Side-chain swaps in a minibinder against a peptidase A2 domain-containing protein

The target is a peptidase A2 domain-containing protein from a Chloroflexota bacterium, possibly a single domain of it.

Target sequence: MYRFDNVSKPPAPYLAVVVRHPHTRAEIRIAAKLDTGAAKSVIPSSVVATLNLETMGSLSARGFNQAIDTYPVYYVELEVADLKLPMLPVIALPRQDMLLGRDILNYFIITLDGKAGAFEMHDP

Starting binder: MVYRKKVEVITDDGDELTIYLILQKIGDKLKIFIFVKNENTGKKYLIEIRLRREGDKWKIKKIEVKVN

Computed backbone of the complex, before any changes:
């Protein structure tokens, strides 16, 4: 059982995750927001620098202005709830927290209770 | 279970390769990641192999290769 984070307005479903360099094993613990609207998970750009992550490939995405932007892809280990993924492809953006996209969320049965400000993530 | 191994290799033509193997087994599923960096050229390869145990055999369900 997790609680929505009230620092966000309106409150949003956040949990702590561990992001780790897959090879050096350097790690950082950060807040991550559940984001069903994202296909790909996103780490803060500061995490790339802190963990000294290298790019491996790129992806292209059409931005709000219809321009196609190319984003470097980084590989990380992610621990979220009881799930451990040792080699997850992510992009980086100038954010304060991680976004957990459908590449992660689809491993779980998720119940969002906005009235209670609570959520569950279960991997049966 | 996650197994990790680093191997450093010098090829016959003098290229230095750093190879990281990551193997994750969860029940009947096995993921293998092979990351190769050529230190002379900077070229990188990532190989992902997904297998599933079916009876007495491990069957390949996916092979994906990326080159950078």
């Amino acid at each position: 059982m997790y609680r929505f984070d009230n620092v966000s307005k309106p409150p949003a479903p956040y949990l702590a995750v561990v992001v780790r360099h897959p090879h050096t094993r350097a790690e950082i613990r950060i807040a991550a927001k559940l984001d069903t609207g994202a296909a790909k998970s996103v780490i803060p750009s500061s995490v790339v620098a802190t963990l000294n992550l290298e790019t491996m490939g790129s992806l292209s995405a059409r931005g709000f202005n219809q321009a196609i932007d190319t984003y470097p892809v980084y590989y990380v280990e992610l621990e979220v709830a009881d799930l451990k993924l040792p080699m997850l492809p992510v992009i980086a953006l100038p954010r304060q927290d991680m976004l957990l996209g459908r590449d992660i969320l689809n491993y779980f049965i998720i119940t969002l209770d906005g009235k209670a400000g609570a959520f569950e993530m279960h991997d049966p | 279970m996650v197994y990790r191994k680093k191997v450093e290799v010098i090829t016959d033509d003098g290229d230095e390769l750093t190879i990281y193997l990551i193997l994750q087994k969860i029940g009947d599923k096995l993921k293998i990641f092979i990351f190769v960096k050529n230190e002379n050229t900077g070229k990188k390869y990532l190989i992902e192999i997904r297998l599933r145990r079916e009876g007495d055999k491990w069957k390949i369900k996916k092979i994906e290769v990326k080159v950078n």

Every structure and every change in binding described here is a computed prediction, not a measurement.

Round 1. The binder takes two swaps, V to I at position 2 and Q to H at position 24, and predicted binding is stronger. On the first strand, V2 only grazes the target's P86, whereas the longer I2 rests against both K84 and P86. On the second strand, H24 gives up the glutamine's hydrogen bond to the target backbone at K84 but lies against L85 as well as P86. Fuller coverage of this stretch probably outweighs the lost bond, though the credit cannot be divided. Both swaps are carried forward.

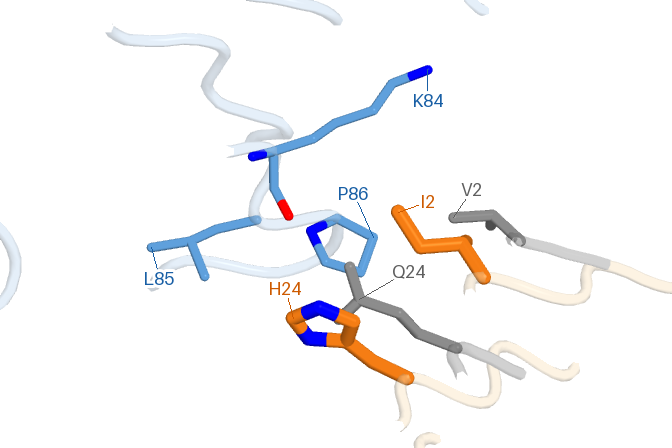
Q to H at 24 and V to I at 2 beside the target's K84, L85 and P86, with old side chains gray, new ones orange and target residues blue. Dashes in these pictures mark polar contacts in a single prediction; the discussion ignores those that don't recur across predictions.

Round 2. K to P at position 66, on the fifth strand, is expected to reduce affinity sharply. The lysine lies along the target's M56 and hydrogen-bonds to Y75, while proline only brushes M56, G57 and Y75. The binder's N68 also loses a hydrogen bond to the target backbone at T55. Proline lacks both the lysine's reach and a backbone NH, so it may disturb the strand as well. K66 stays.

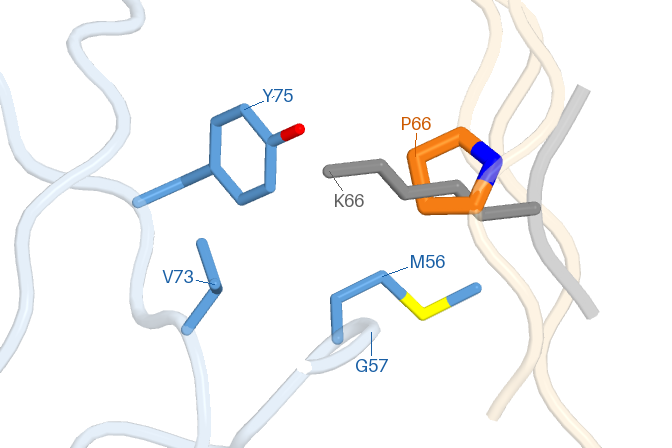
K to P at 66, with the target's M56, G57, V73 and Y75.

Round 3. I to Y at position 26, on the second strand, is predicted to stabilize the complex. The isoleucine hardly reaches the target's Y107. Tyrosine settles against L83 and Y107 and hydrogen-bonds to D123, so the gain plausibly comes from pairing a broad ring with a hydroxyl at its tip. Y26 joins the running best.

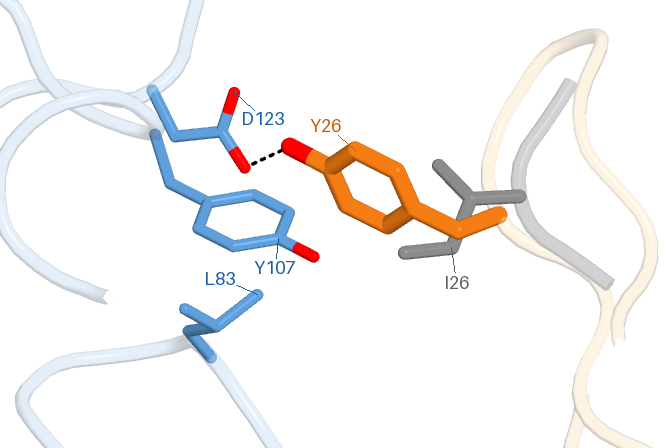
I to Y at 26, with the target's L83, Y107 and D123.

Round 4. With E to K at position 8 and Y to H at position 20, predicted binding is essentially unchanged. Neither residue at position 8, on the first strand, keeps hold of the target. At position 20, on the second, histidine leans on the target's H23 just as tyrosine does, which suggests that either ring will serve. Neither swap is kept.

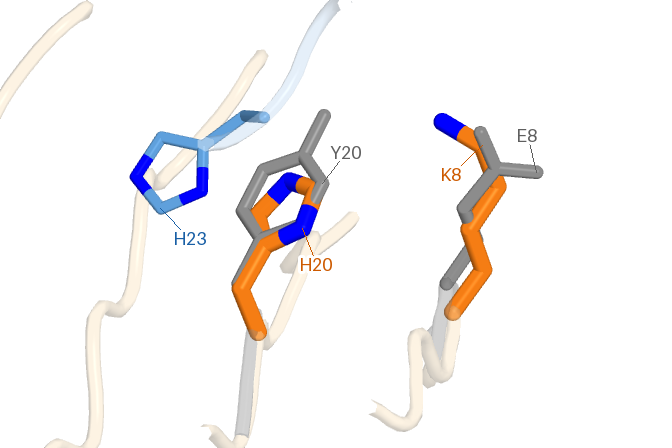
Y to H at 20 and E to K at 8, with the target's H23.

Round 5. The combination of I to M at position 22, F to G at position 33 and L to Y at position 46 is inferior to the running best by the score. M22 adds the target's M87 to the isoleucine's contact with P86, and Y46, on the fourth strand, meets the same M56, Y75 and M87 as the leucine. The clearest loss is on the third strand, where glycine removes the ring that covers M87. Other contacts shift too, including a new hydrogen bond from the binder's K31 to the target backbone at P86. Losing F33 is the likeliest cause, though it is not isolated, and the set is dropped.

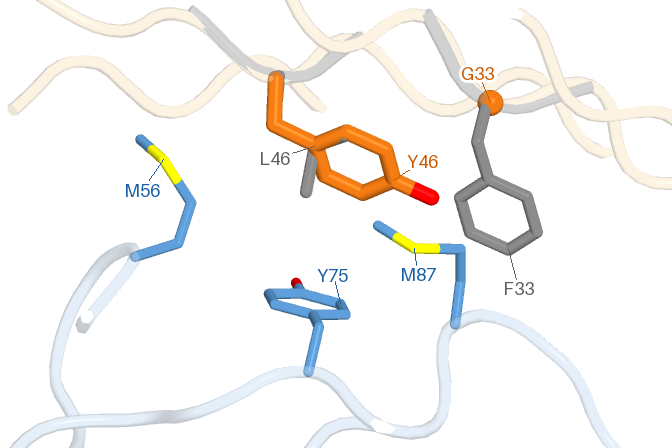
L to Y at 46 and F to G at 33, with the target's M56, Y75 and M87.

Round 6. Here the swaps are I to V at position 2, K to R at position 44 and N to Y at position 68, and predicted binding is much weaker. V2 no longer reaches the target's K84. On the fourth strand, R44 preserves the lysine's salt bridge to E54 and hydrogen bond to the T55 backbone but leaves M56, as does the binder's K66. At the chain's end, Y68 trades the asparagine's hydrogen bonds to the target backbone at T55 and G57 for one at M56, and lies over M56 and G57. Extra bulk may fit poorly along this edge, but the blame cannot be assigned. The running best stands.

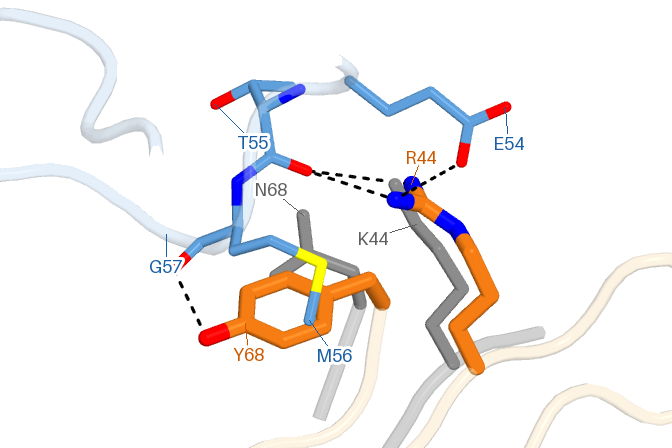
K to R at 44 and N to Y at 68, with the target's E54, T55, M56 and G57.

Round 7. Together, Y to H at position 20, F to H at position 35 and K to A at position 44 are expected to enhance affinity. H20 keeps its place against the target's H23 and, judging by round 4, probably adds little. H35, on the third strand, retains the phenylalanine's contact with H23 and adds a hydrogen bond to E54. A44 surrenders the lysine's salt bridge to E54, its bond to T55 and most of its contact with M56. Meanwhile the binder's K66 closes onto the target's G57 and Y75, and its V67 forms a backbone-to-backbone hydrogen bond with G57. My reading is that histidine takes over E54 while the small alanine lets the fifth strand come closer. All three swaps are carried forward.

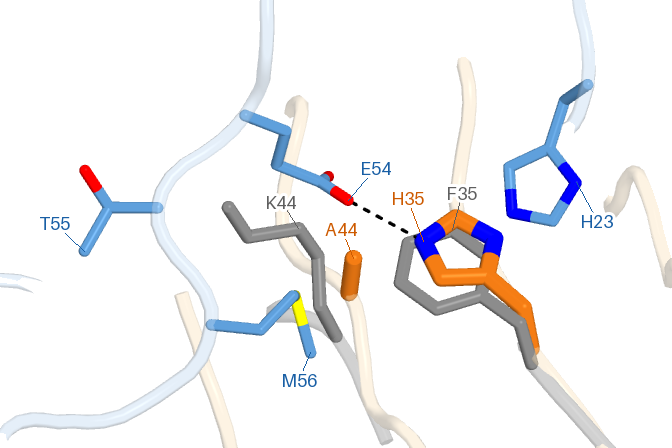
F to H at 35 and K to A at 44, with the target's H23, E54, T55 and M56.

Round 8. R to K at position 4, K to E at position 37 and L to M at position 46 give a design that is far inferior by the score. It cannot be placed reliably on the target, so only the old contacts offer clues. R4, on the first strand, forms a salt bridge with the target's E77 and lies against R25 despite their like charges, while L46 sits among M56, Y75 and M87. K37, on the third strand, has no lasting partner in the running best, but a glutamate there might repel the target's nearby E54. Any of these could matter, and none of the swaps is kept.

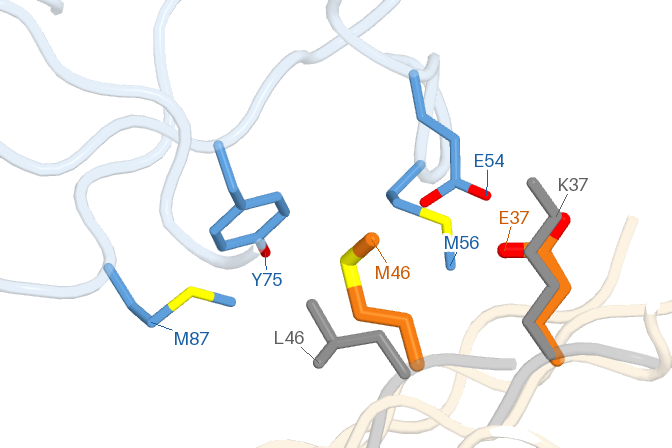
L to M at 46 and K to E at 37, with the variant laid onto the earlier design's pose beside the target's E54, M56, Y75 and M87.

Round 9. On the fourth strand, A to F at position 44 and Y to I at position 45 are predicted to destabilize the complex substantially. F44 presses on the target's M56, and I45 loses the tyrosine's faint contact with that residue. The binder's K66 comes away from M56 and G57, and its H35 switches its hydrogen bond from the target's E54 to H23, although K37 picks up a salt bridge to E54. The large ring seems to gain its contact at its neighbours' expense. Both swaps are discarded.

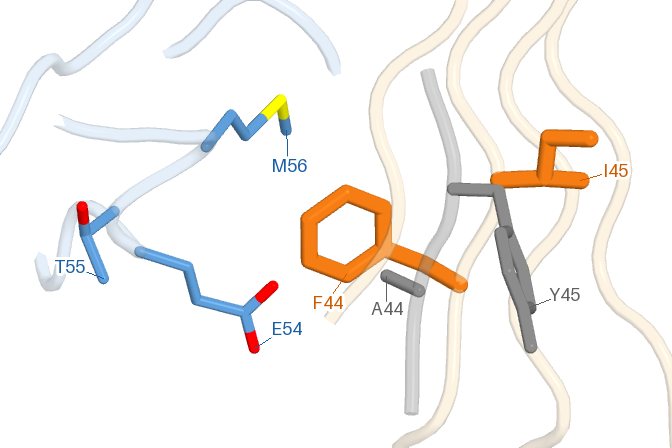
A to F at 44 and Y to I at 45, with the target's E54, T55 and M56.

Round 10. K to V at position 59 leaves expected affinity about where it is. Neither side chain at this fifth-strand position has a lasting contact with the target, which fits the indifference. K59 is retained.

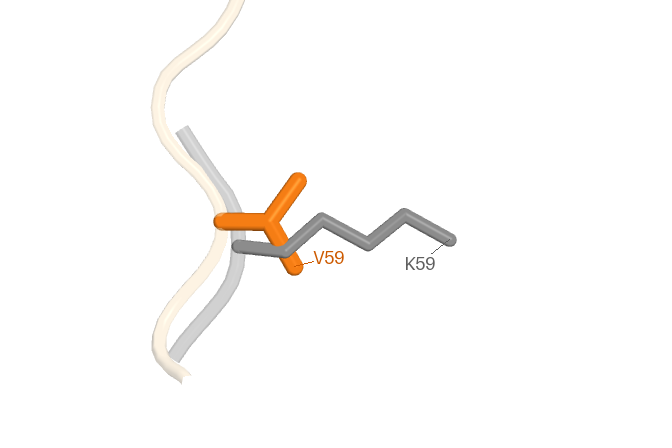
K to V at 59, with no target residue close enough to be drawn.

Round 11. With H to Q at position 24, Y to I at position 26 and H to F at position 35, predicted binding is far weaker. All three restore starting residues. Q24 regains its hydrogen bond to the target backbone at K84, but I26 loses Y107 and D123, and F35, though touching H23 and M56, cannot hydrogen-bond to E54. The binder's K66 also lets go of Y75, and its N68 loses a bond to E54. Round 3 suggests that removing Y26 explains part of the drop. The running best is unchanged.

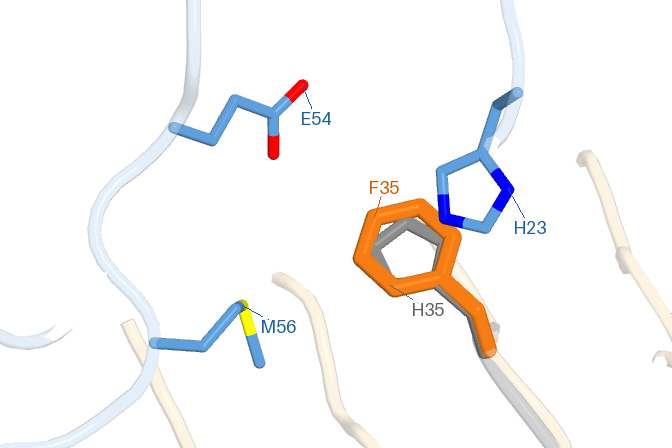
H to F at 35, with the target's H23, E54 and M56.

Round 12. The swaps I to L at position 22, Y to F at position 26 and A to L at position 44 are expected to reduce affinity greatly. L22 keeps the target's P86 but loses M87, which the isoleucine reaches in the running best. F26 still meets Y107 but has no hydroxyl for D123. L44 leans on E54 and M56, while the binder's H35 again turns from E54 to H23 and its K66 loses close contact with G57 and Y75. The echo of round 9 points to crowding at position 44, although the other losses may count too. None is adopted.

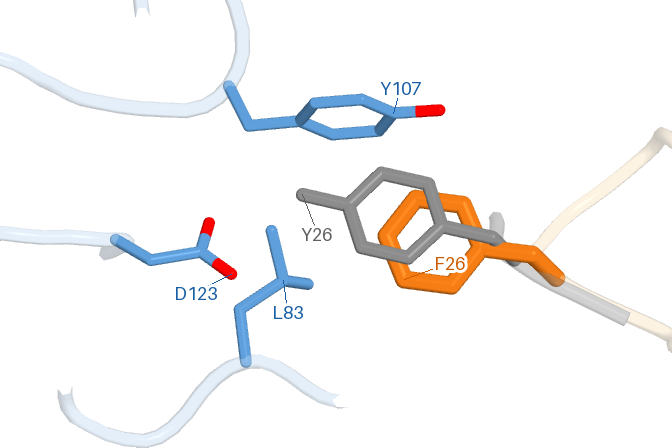
Y to F at 26, with the target's L83, Y107 and D123.

Round 13. On the third strand, F to L at position 33 and K to R at position 37 make the design markedly inferior by the score. The predicted placement becomes too uncertain to read new contacts. F33 covers the target's M87, whereas K37 has no regular partner, so I suspect the missing ring, as in round 5. The pairing leaves that unproven, and both swaps are dropped.

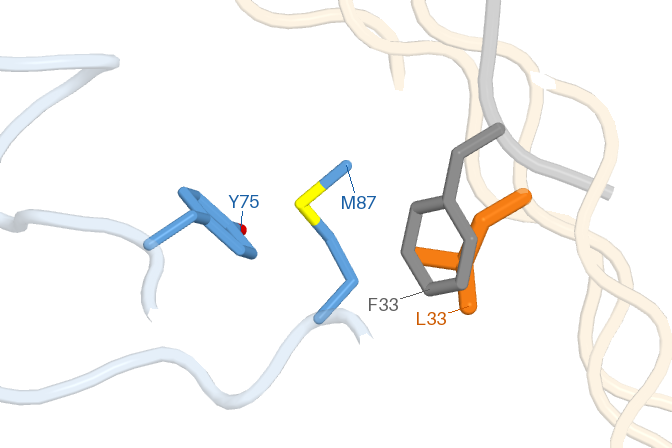
F to L at 33, with the target's Y75 and M87.

Round 14. For H to N at position 20 and I to D at position 22, predicted binding is weaker. N20 still touches the target's H23, but D22 loses P86 and sets a charge beside the nonpolar M87. The binder's H24 gains M87, while its I2 slips off K84 and its Y26 off Y107 and D123. A carboxylate on this greasy patch may be shifting the whole side of the interface. The running best stays.

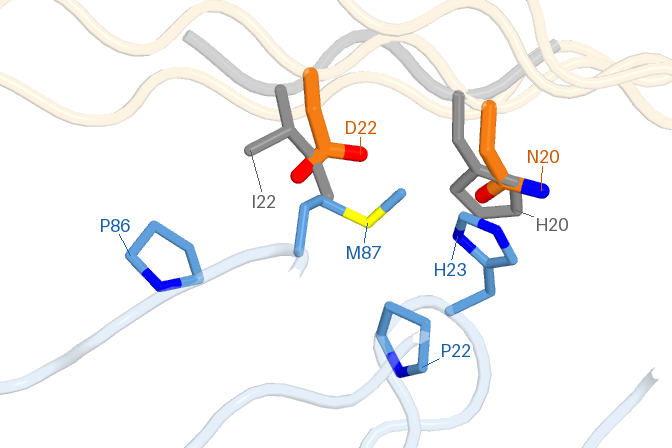
I to D at 22 and H to N at 20, with the target's P22, H23, P86 and M87.

Round 15. R to M at position 4 and H to M at position 24 are predicted to destabilize the complex severely. No dependable binding arrangement emerges. Methionine cannot replace the salt bridge from R4 to the target's E77, and the histidine ring against P86 is gone too. With round 8, this suggests that arginine matters at position 4, though it is never swapped alone. Neither swap is kept.

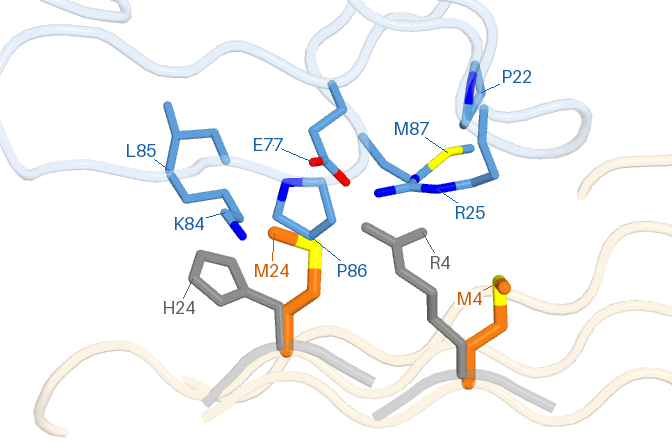
R to M at 4 and H to M at 24, with the variant laid onto the earlier design's pose beside the target's P22, R25, E77 and K84 through M87.

Round 16. R to K at position 50 makes no appreciable difference to predicted binding. This fourth-strand position keeps its charge, and neither residue engages the target consistently. R50 remains.

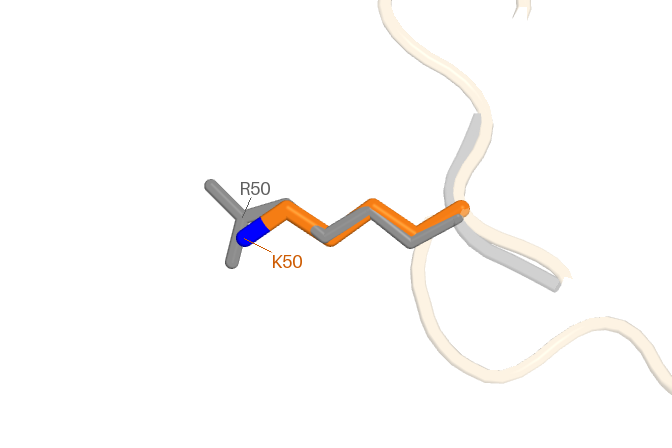
R to K at 50, with no target residue close enough to be drawn.

The best design overall comes from round 7 and differs from the start at I2, H20, H24, Y26, H35 and A44. It is far superior to the starting binder by the score, and its interface is predicted with confidence.

Final binder: MIYRKKVEVITDDGDELTIHLILHKYGDKLKIFIHVKNENTGKAYLIEIRLRREGDKWKIKKIEVKVN

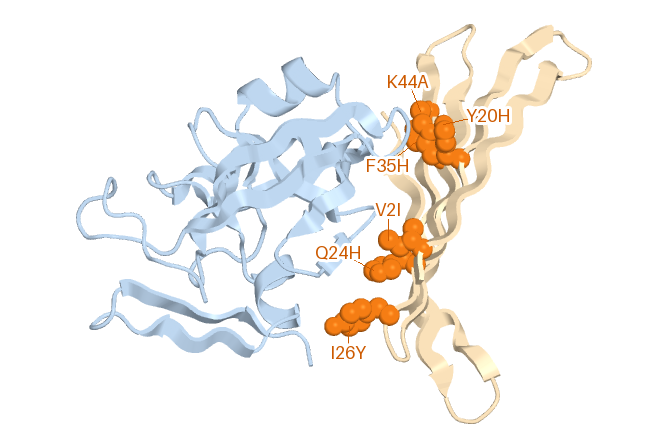
The whole final complex, with the target pale blue, the binder pale orange and side chains that differ from the start as orange spheres.

The predictions favor a binder that covers the target's nonpolar patch of P86, M87, M56 and Y75 with closely fitting side chains: isoleucine at binder positions 2 and 22, histidine at 24, phenylalanine at 33 and leucine at 46. Around it they favor residues that combine surface contact with a polar bond. The binder's Y26 serves the target's Y107 and D123, its K66 serves M56 and Y75, its H35 serves H23 and E54, and its R4 serves R25 and E77. Either tyrosine or histidine at binder position 20 suits the target's H23. Alanine at 44 appears to leave room for the binder's V67 to pair with the target backbone at G57, and the binder's N68 adds a bond to E54.

The predictions disfavor proline at 66 and, less certainly, large hydrophobic residues at 44, an acid at 22, and loss of the ring at 33, the hydroxyl at 26 or the arginine at 4. Binder positions 8, 50 and 59 seem indifferent to the swaps tried. Among the interface preferences, only Y26 and K66 rest on single swaps, and the rest are inferred from swaps made together.